# Minibinder design against an ArpU family regulator

The target is an ArpU family phage packaging/lysis transcriptional regulator from Fructilactobacillus.

Target sequence: MALIPEIDREATIKKTKNFFKKVWPRIVLQSGLTAMSLRSPEITDMPTSAPTGNANEKLMVRMLERQDDVKNVIRCINSLEAKKKEIMRASYIDNIPNWKIAQQLGYSEPRYYQLKNEALVDFADASSVYGFKLLIEKS

Starting binder sequence: EEKKEEKEELEAEIAELEEFIQLAEAQIAQLYKNGAKSPDDIKSLRQLLKYRKNLKKELEDVKKKLAEQ

The predicted pose of the binder on its target:
């Protein structure tokens, strides 16, 4: 086996797009965090919280686990190079359509999609430290 | 095929949502049982009711997607 396995970029991009389409919205919902919280620059620094009171601790544990997942996804997005971070935040946190992001940032559509695909691969790589299995190897 | 894998993912998502809903319902019931009279208890109850509502809406949406398989 080679010392550095080659990444299947197309499969990685597809899996990462699917993560943001299906898994990310579910994680956000289960976390109990609001859309406003997701947009906050302090989201990764905010204290973890869940409803309490005379309540079953099991829900609190599960909600806090999902809040940690949300924070880790945002940390990975924020770790990207500035252009890629801006694209990923606009696309997946602010839910702005691709054509409008390209227009707002002043990129041609081919250049925008090139950068977004690079950002998706970089996100998949960054997220591996948190156990999201988005990098796909060839072979 | 891809449809079989998608069906299994939807079923797993439903099971997880039902778990979260069950836990939320148990916590809501506990607050009612103990008397939700303090401002903190009332705030917690309102948050839980909204949370449960949002989870139930998502569960309904996922079940609809599964039925379209």
């Amino acid at each position: 086996m080679a010392l550095i396995p080659e990444i299947d970029r197309e499969a990685t991009i597809k899996k990462t797009k699917n993560f943001f389409k299906k898994v990310w919205p579910r994680i956000v919902l289960q976390s109990g965090l609001t859309a406003m919280s997701l947009r906050s620059p302090e989201i990764t620094d905010m204290p973890t919280s869940a409803p309490t009171g005379n309540a079953n601790e099991k829900l609190m544990v599960r909600m806090l686990e999902r809040q940690d997942d949300v924070k880790n996804v945002i940390r990975c997005i924020n770790s990207l190079e500035a252009k890629k971070k801006e694209i990923m935040r606009a696309s997946y946190i602010d839910n702005i359509p691709n054509w409008k992001i390209a227009q707002q940032l002043g990129y041609s559509e081919p250049r925008y999609y090139q950068l977004k695909n690079e950002a998706l691969v970089d996100f998949a790589d960054a997220s591996s430290v948190y156990g999201f299995k988005l990098l796909i190897e060839k072979s | 095929e891809e449809k079989k894998e998608e069906k299994e993912e939807l079923e797993a998502e439903i099971a997880e949502l039902e778990e979260f809903i069950q836990l939320a319902e148990a916590q809501i019931a506990q607050l009612y049982k103990n008397g939700a009279k303090s401002p903190d208890d009332i705030k917690s109850l309102r948050q839980l009711l909204k949370y449960r509502k949002n989870l139930k809406k998502e569960l309904e949406d996922v079940k609809k997607k599964l039925a379209e398989q």

All structures and binding effects here are model predictions, so experiments might show something different.

## Around the target's Arg26, Gln30 and Arg62

The first mutant carries Glu13Arg and Glu19Asp in binder helix 1. In the starting design, Glu13 lies against target Arg26 and forms a salt bridge with it, while Glu19 pairs with target Arg62. The calculation strongly disfavors the mutant and finds no reliable binding arrangement. Arg13 may repel the target's arginine, and Asp19 may be too short for its partner, but the two effects cannot be separated. The starting design remains the parent, the best design so far, from which each mutant is made and against which it is judged.

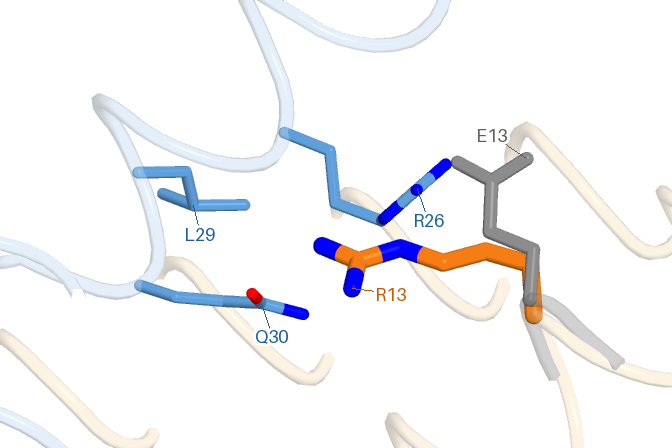
Glu13Arg overlaid on the parent's pose, with the old side chain in gray, the new one in orange and target Arg26, Leu29 and Gln30 in blue. Throughout, dashed lines are the polar contacts of just the one model drawn; a bond that most other predictions lack is treated as absent in the text.

Tyr51Lys replaces a helix 2 tyrosine that hydrogen bonds to the backbone of target Gln30 and rests against target Gln30, Gly32 and Met63. This mutation is heavily disfavored and is dropped. The binder cannot be placed with confidence, probably because a flexible, charged lysine is a poor substitute for a broad ring and its hydroxyl.

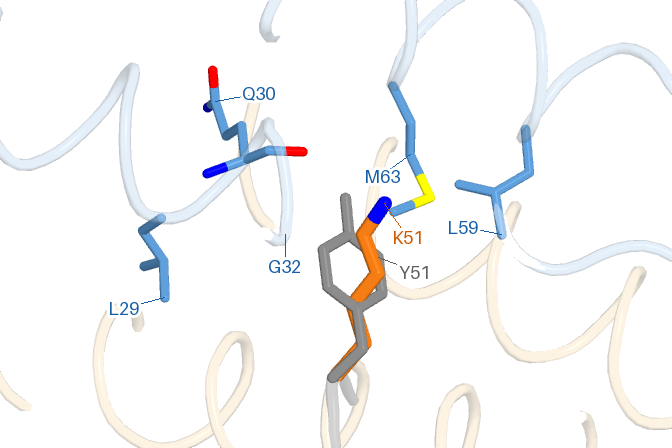
Tyr51Lys overlaid on the parent's pose, near target Gln30, Gly32 and Met63.

Glu16Lys comes with Asn54Ile. Binder Glu16 forms salt bridges with target Arg26 and Arg62 and a hydrogen bond with target Gln30, whereas binder Asn54, in helix 2, only grazes target Leu29. The pair is disfavored by a wide margin, leaving the parent unchanged. No dependable complex emerges. A lysine between two arginines could be costly, but the isoleucine, or the combination, could equally be responsible.

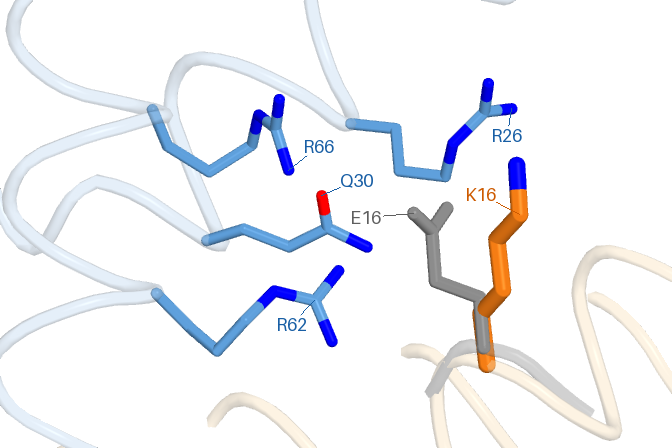
Glu16Lys overlaid on the parent's pose, among target Arg26, Gln30, Arg62 and Arg66.

## The target's Asn54 region and Leu29 patch

Leu31Asn changes a helix 1 leucine that has no persistent contact with the target. The calculation favors it, and this mutant becomes the parent. Asn31 itself just brushes target Asn54, but binder Leu23 now packs against target Arg62, and binder Gln27 gains a hydrogen bond to the backbone of target Asn56. A polar side chain may let this part of the helix settle more easily beside a polar stretch of the target.

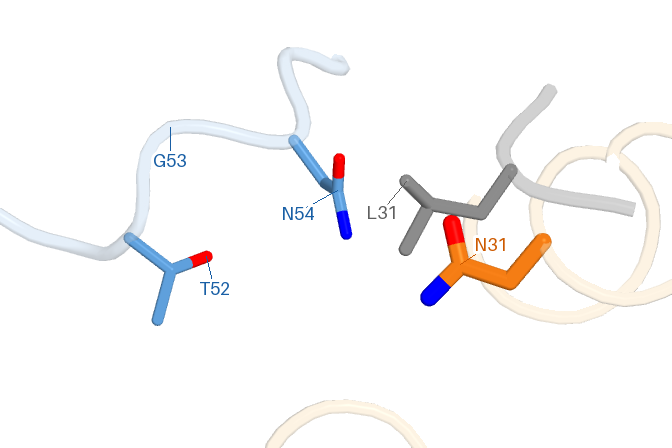
Leu31Asn beside target Thr52, Gly53 and Asn54.

The next mutant pairs Glu16Lys with Leu55Phe. In the parent, Glu16 forms salt bridges with target Arg26, Arg62 and Arg66 and touches target Gln30, while Leu55 in helix 2 lies on target Leu29 and Gln30. The mutant is neither favored nor disfavored to any clear degree, so the parent stays. The binder adopts a different pose, with Lys16 making no lasting contact and Phe55 resting on target Pro25, Arg26 and Leu29. The ring's packing may offset the lost salt bridges, and lysine at position 16 appears tolerable in at least this setting.

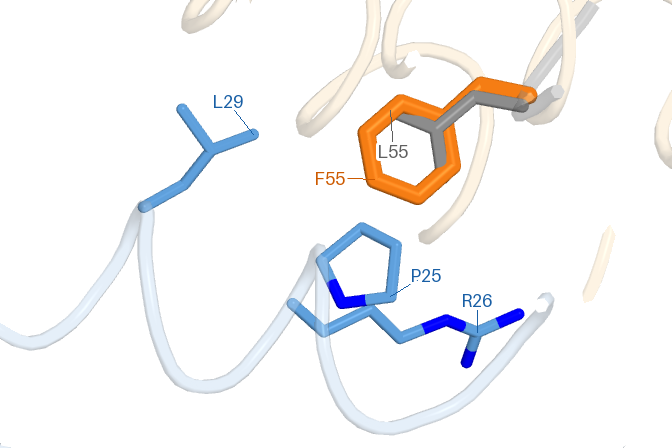
Leu55Phe near target Pro25, Arg26 and Leu29, with the parent overlaid on the new pose.

Asp41Asn removes a charge from a helix 2 position that makes no regular contact with the target. It is disfavored and is not kept. Asn41 is just as uninvolved, but two contacts disappear elsewhere: binder Gln47 with target Met36, and binder Tyr51 with target Ala35. The contacts at position 41 do not explain the result.

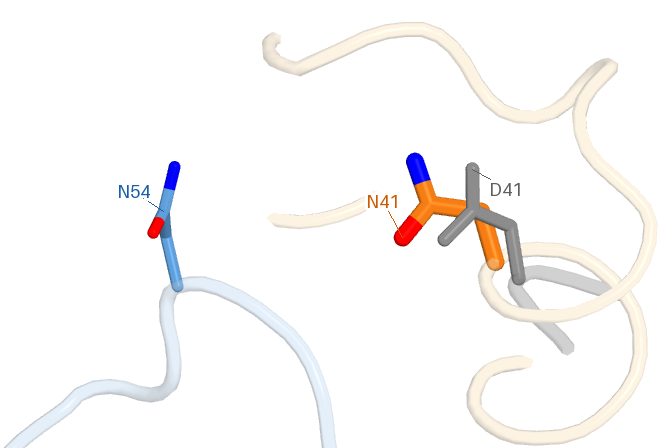
Asp41Asn shown with target Asn54.

## The binder's Tyr51 and helix 1 face

Gln27Pro, Asp41Ser and Tyr51Phe are introduced together. Binder Gln27 hydrogen bonds to the backbone of target Asn54 and Asn56 and touches Asn56 and Leu59, while binder Asp41 has no steady partner. Binder Tyr51 bonds to the backbone of target Gln30 and covers Gln30, Gly32, Ala35 and Met63. The calculation strongly disfavors the trio, which is discarded. With no trustworthy pose, the cause is uncertain: proline may distort helix 1, and phenylalanine lacks the tyrosine's hydrogen-bonding hydroxyl.

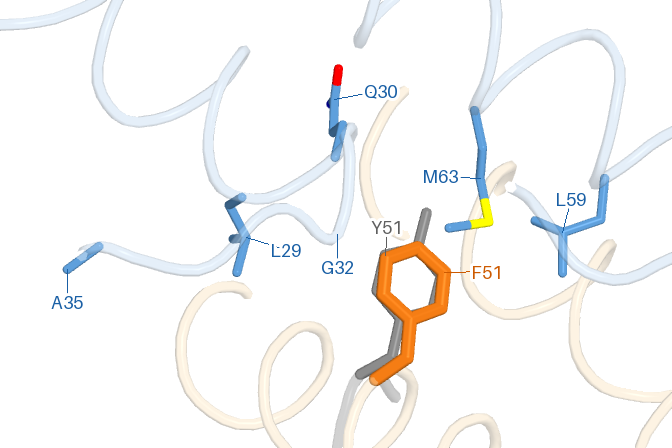
Tyr51Phe among target Gln30, Gly32, Ala35 and Met63.

Phe20Gln, Gln27Tyr and Gln30Ala all fall in binder helix 1. Phe20 sits against target Gln30, Arg62 and Arg66, Gln27 holds the target backbone at Asn54 and Asn56, and the binder's own Gln30 skims target Ala55. This mutant is sharply disfavored and set aside. Its placement is unresolved. Plausible causes are the loss of a ring that packs against arginine side chains and the added bulk at position 27.

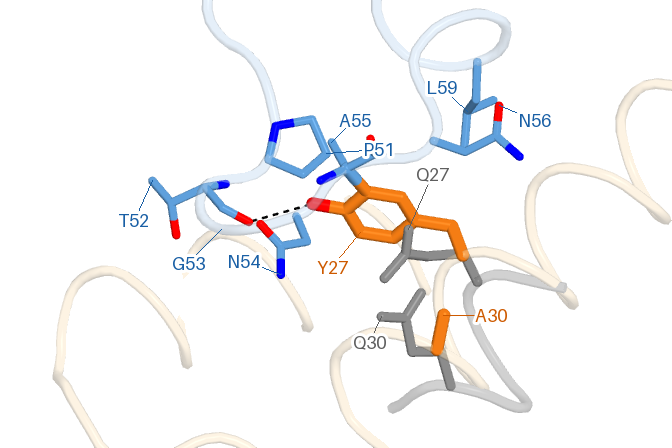
Gln27Tyr and Gln30Ala beside target Asn54, Ala55, Asn56 and Leu59.

Glu13Asp shortens the binder residue that packs and pairs with target Arg26, and the accompanying Ala24Ile enlarges one that scarcely reaches target Leu59. The pair is strongly disfavored, and the parent stands. No convincing complex is predicted. Aspartate keeps the charge but may lack the reach, while isoleucine may crowd the interface.

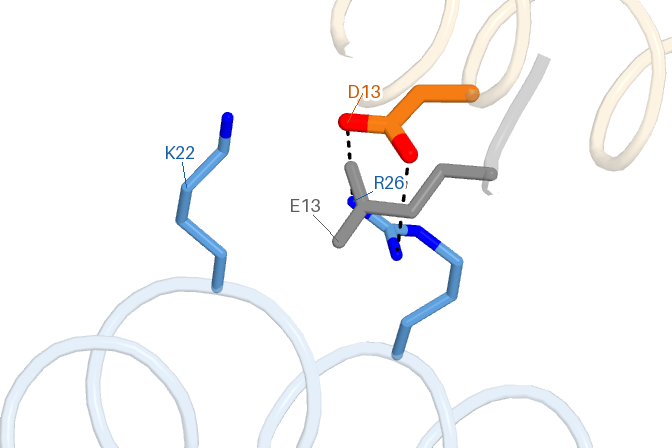
Glu13Asp near target Lys22 and Arg26.

Tyr51Ala trims away the binder ring that covers target Gln30, Gly32, Ala35 and Met63, along with its hydrogen bond to the target backbone. The calculation disfavors this by a large margin, and tyrosine is retained. The mutant has no well-defined position on the target. Together with Tyr51Lys, this suggests that the tyrosine is an anchor, although neither mutation separates the role of the ring from that of the hydroxyl.

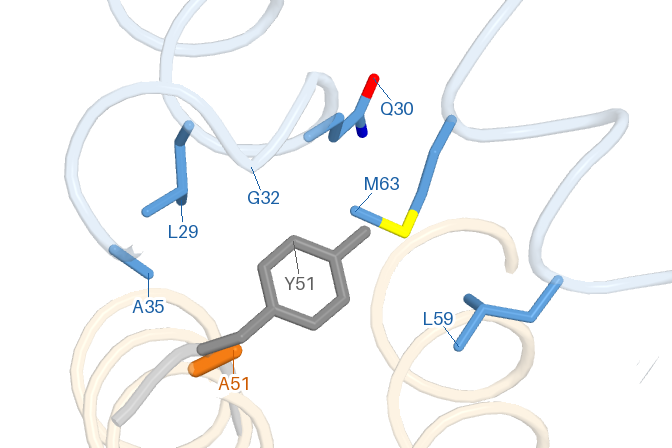
Tyr51Ala overlaid on the parent's pose, near target Gln30, Gly32, Ala35 and Met63.

## The surface spanning target Leu29 and Leu59

Leu17Phe in helix 1 is combined with Asp61Asn in helix 2. Binder Leu17 makes only glancing contact with target Leu29 and Gln30, and binder Asp61 has no consistent partner. This mutant is favored and takes over as the parent. Phe17 packs against target Arg26, Leu29 and Gln30, while Asn61 stays out of contact. The salt bridge from binder Glu16 to target Arg62 is lost, as are contacts with target Ala35 and Met36. The larger ring probably fills space that leucine leaves open, though a contribution from Asp61Asn cannot be excluded.

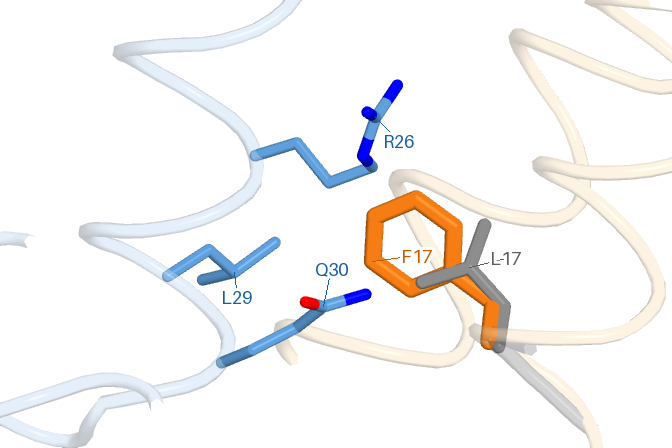
Leu17Phe beside target Arg26, Leu29 and Gln30.

The next mutant carries Glu13Ile, Leu23Thr and Asp41Tyr. In the parent, Glu13 pairs with target Arg26, Leu23 lies across target Lys58, Leu59 and Arg62, and Asp41 grazes target Asn54. The set is heavily disfavored and goes no further. Ile13 still touches target Arg26 but cannot form the salt bridge, Thr23 reaches only target Leu59, and Tyr41 finds no stable contact. The missing polar interaction and the reduced packing may both matter.

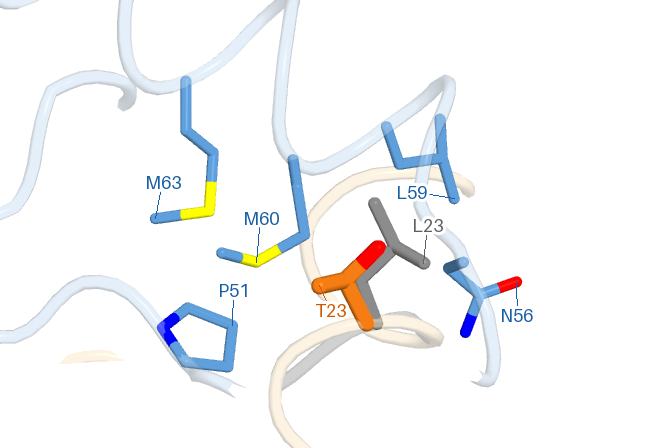
Leu23Thr near target Asn56, Leu59 and Met63, with the parent overlaid on the new pose.

Glu16Asp, Phe20Leu and Glu58Ala each make a binder side chain smaller. Glu16 pairs with target Arg26 and Arg66 and hydrogen bonds to target Gln30, Phe20 rests on target Gln30, Arg62 and Arg66, and Glu58 leans on target Leu29. The calculation disfavors the mutant, so the parent is kept. Asp16 loses the salt bridges and hardly reaches target Gln30, Leu20 gives up target Arg66, and Ala58 only skims target Leu29. Binder Leu55 also parts from target Gln30. Reach seems to matter on this surface, but no single mutation can be blamed.

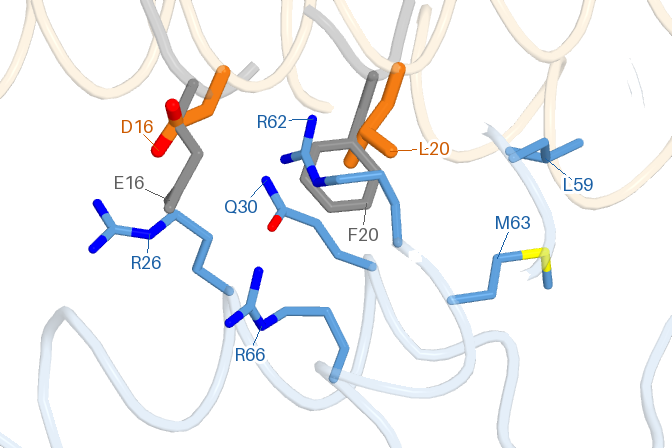
Phe20Leu and Glu16Asp among target Arg26, Gln30, Arg62 and Arg66.

## The interface edges at target Asn56 and Lys22

Gln27Ala and Gln30Glu lie a turn apart in binder helix 1. Gln27 bonds to the backbone of target Asn54 and Asn56 and touches Ala55 and Asn56, while binder Gln30 has no sustained contact. The pair is favored by the calculation, and both mutations are carried forward.

Glu30 now hydrogen bonds to the backbone of target Asn54, Ala55 and Asn56, makes a further bond to Asn56, and packs against target Gly53 and Ala55. Ala27 fits against target Asn56 and Leu59. Binder Asn31 gains a hydrogen bond to target Asn56, although binder Leu23 loses target Lys58. A target helix begins at Asn54, and the exposed backbone NH groups of a first turn suit a carboxylate. Glu30 therefore probably caps that helix, with the small Ala27 perhaps making room.

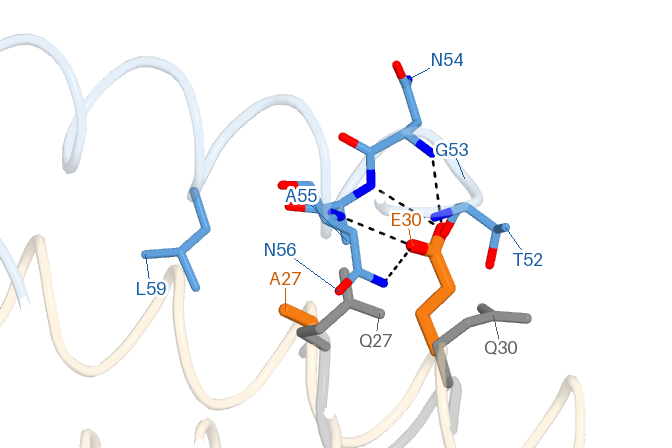
Gln27Ala and Gln30Glu beside target Gly53, Asn54, Ala55, Asn56 and Leu59.

Glu13Gln in helix 1 is joined by Ser44His and Lys65Glu in helix 2. The parent's Glu13 pairs with target Arg26, its Ser44 brushes target Thr48 and Ser49, and its Lys65 has no steady partner. The calculation favors this mutant, making it the parent.

Gln13 hydrogen bonds to target Arg26 and the backbone of target Lys22, His44 rests on target Pro51, and Glu65 forms salt bridges with target Lys22 and Arg26. Binder Glu2 picks up a salt bridge with target Lys14, and binder Glu58 packs against target Arg26, while binder Glu16 lets go of target Arg26 and Gln30. The new acid at position 65 may take over the charge pairing from position 13, but the individual effects are untested.

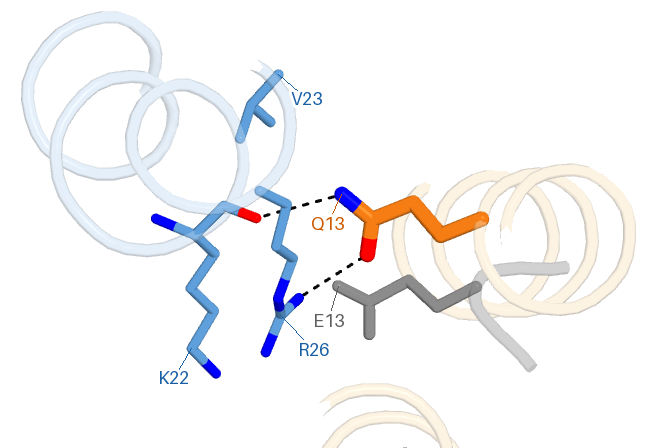
Glu13Gln near target Lys22, Val23 and Arg26.

Glu30Gln is paired with Lys43Thr. Binder Glu30 holds the target backbone from Asn54 to Asn56, whereas binder Lys43 in helix 2 makes no lasting contact. The mutant is strongly disfavored, and neither mutation is kept. The pose shifts, Gln30 is left just touching target Asn56, and Thr43 remains uninvolved. Binder Glu16 regains target Gln30 and Arg62, and binder Phe20 trades target Arg66 for Met63, but the links to target Lys14 and the Lys22 backbone are lost. A neutral amide probably caps the target helix less well than a carboxylate, though Lys43Thr could also contribute.

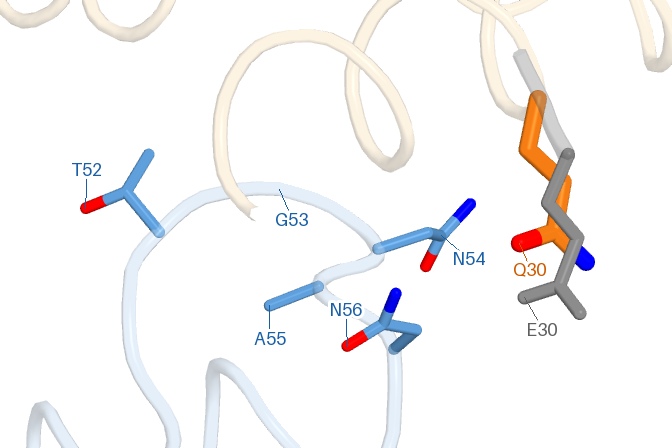
Glu30Gln beside target Gly53, Asn54, Ala55 and Asn56.

## The whole interface

The best design overall carries Glu13Gln, Leu17Phe, Gln27Ala, Gln30Glu, Leu31Asn, Ser44His, Asp61Asn and Lys65Glu. The calculation strongly favors it over the starting design and predicts its interface with confidence.

Final binder sequence: EEKKEEKEELEAQIAEFEEFIQLAEAAIAENYKNGAKSPDDIKHLRQLLKYRKNLKKELENVKKELAEQ

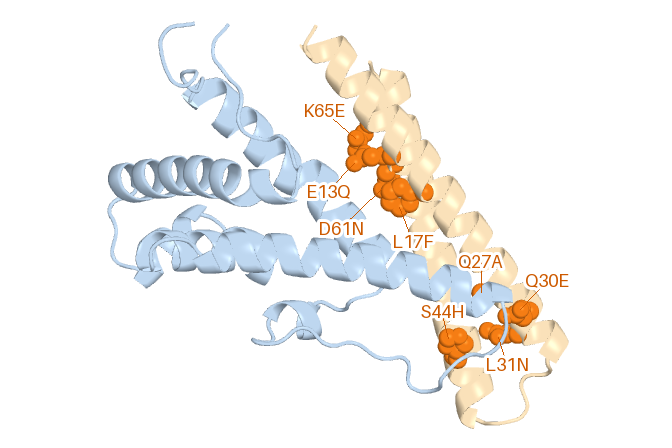
The final complex, with the target in pale blue, the binder in pale orange and side chains that differ from the start as orange spheres.

The predictions favor a binder with an aromatic and hydrophobic center. Tyr51 covers target Gln30, Gly32, Leu59 and Met63 and bonds to the target backbone, and it is the anchor best supported by single mutations. Binder Phe17 and Leu55 cover target Leu29 and Gln30, while binder Phe20 and Leu23 pack along the target helix bearing Leu59, Arg62 and Arg66.

Around that center, the predictions favor long acidic side chains facing the target's basic ones: binder Glu2 to Lys14, Glu16 to Arg66, Glu19 to Arg62, Glu58 to Arg26, and Glu65 to Lys22 and Arg26. Position 13 can be a hydrogen-bonding glutamine, at least alongside His44 and Glu65. Where the target helix starts at Asn54, the favored binder arrangement is glutamate at 30, flanked by alanine at 27 and asparagine at 31.

The calculation disfavors replacing Tyr51 with lysine or alanine and, for unclear reasons, Asp41 with asparagine. Other changes to avoid are less certain because they occur only in combinations: proline or tyrosine at 27, smaller side chains at 20 and 23, shortened interface glutamates, arginine or isoleucine at 13, and loss of the charge on Glu30.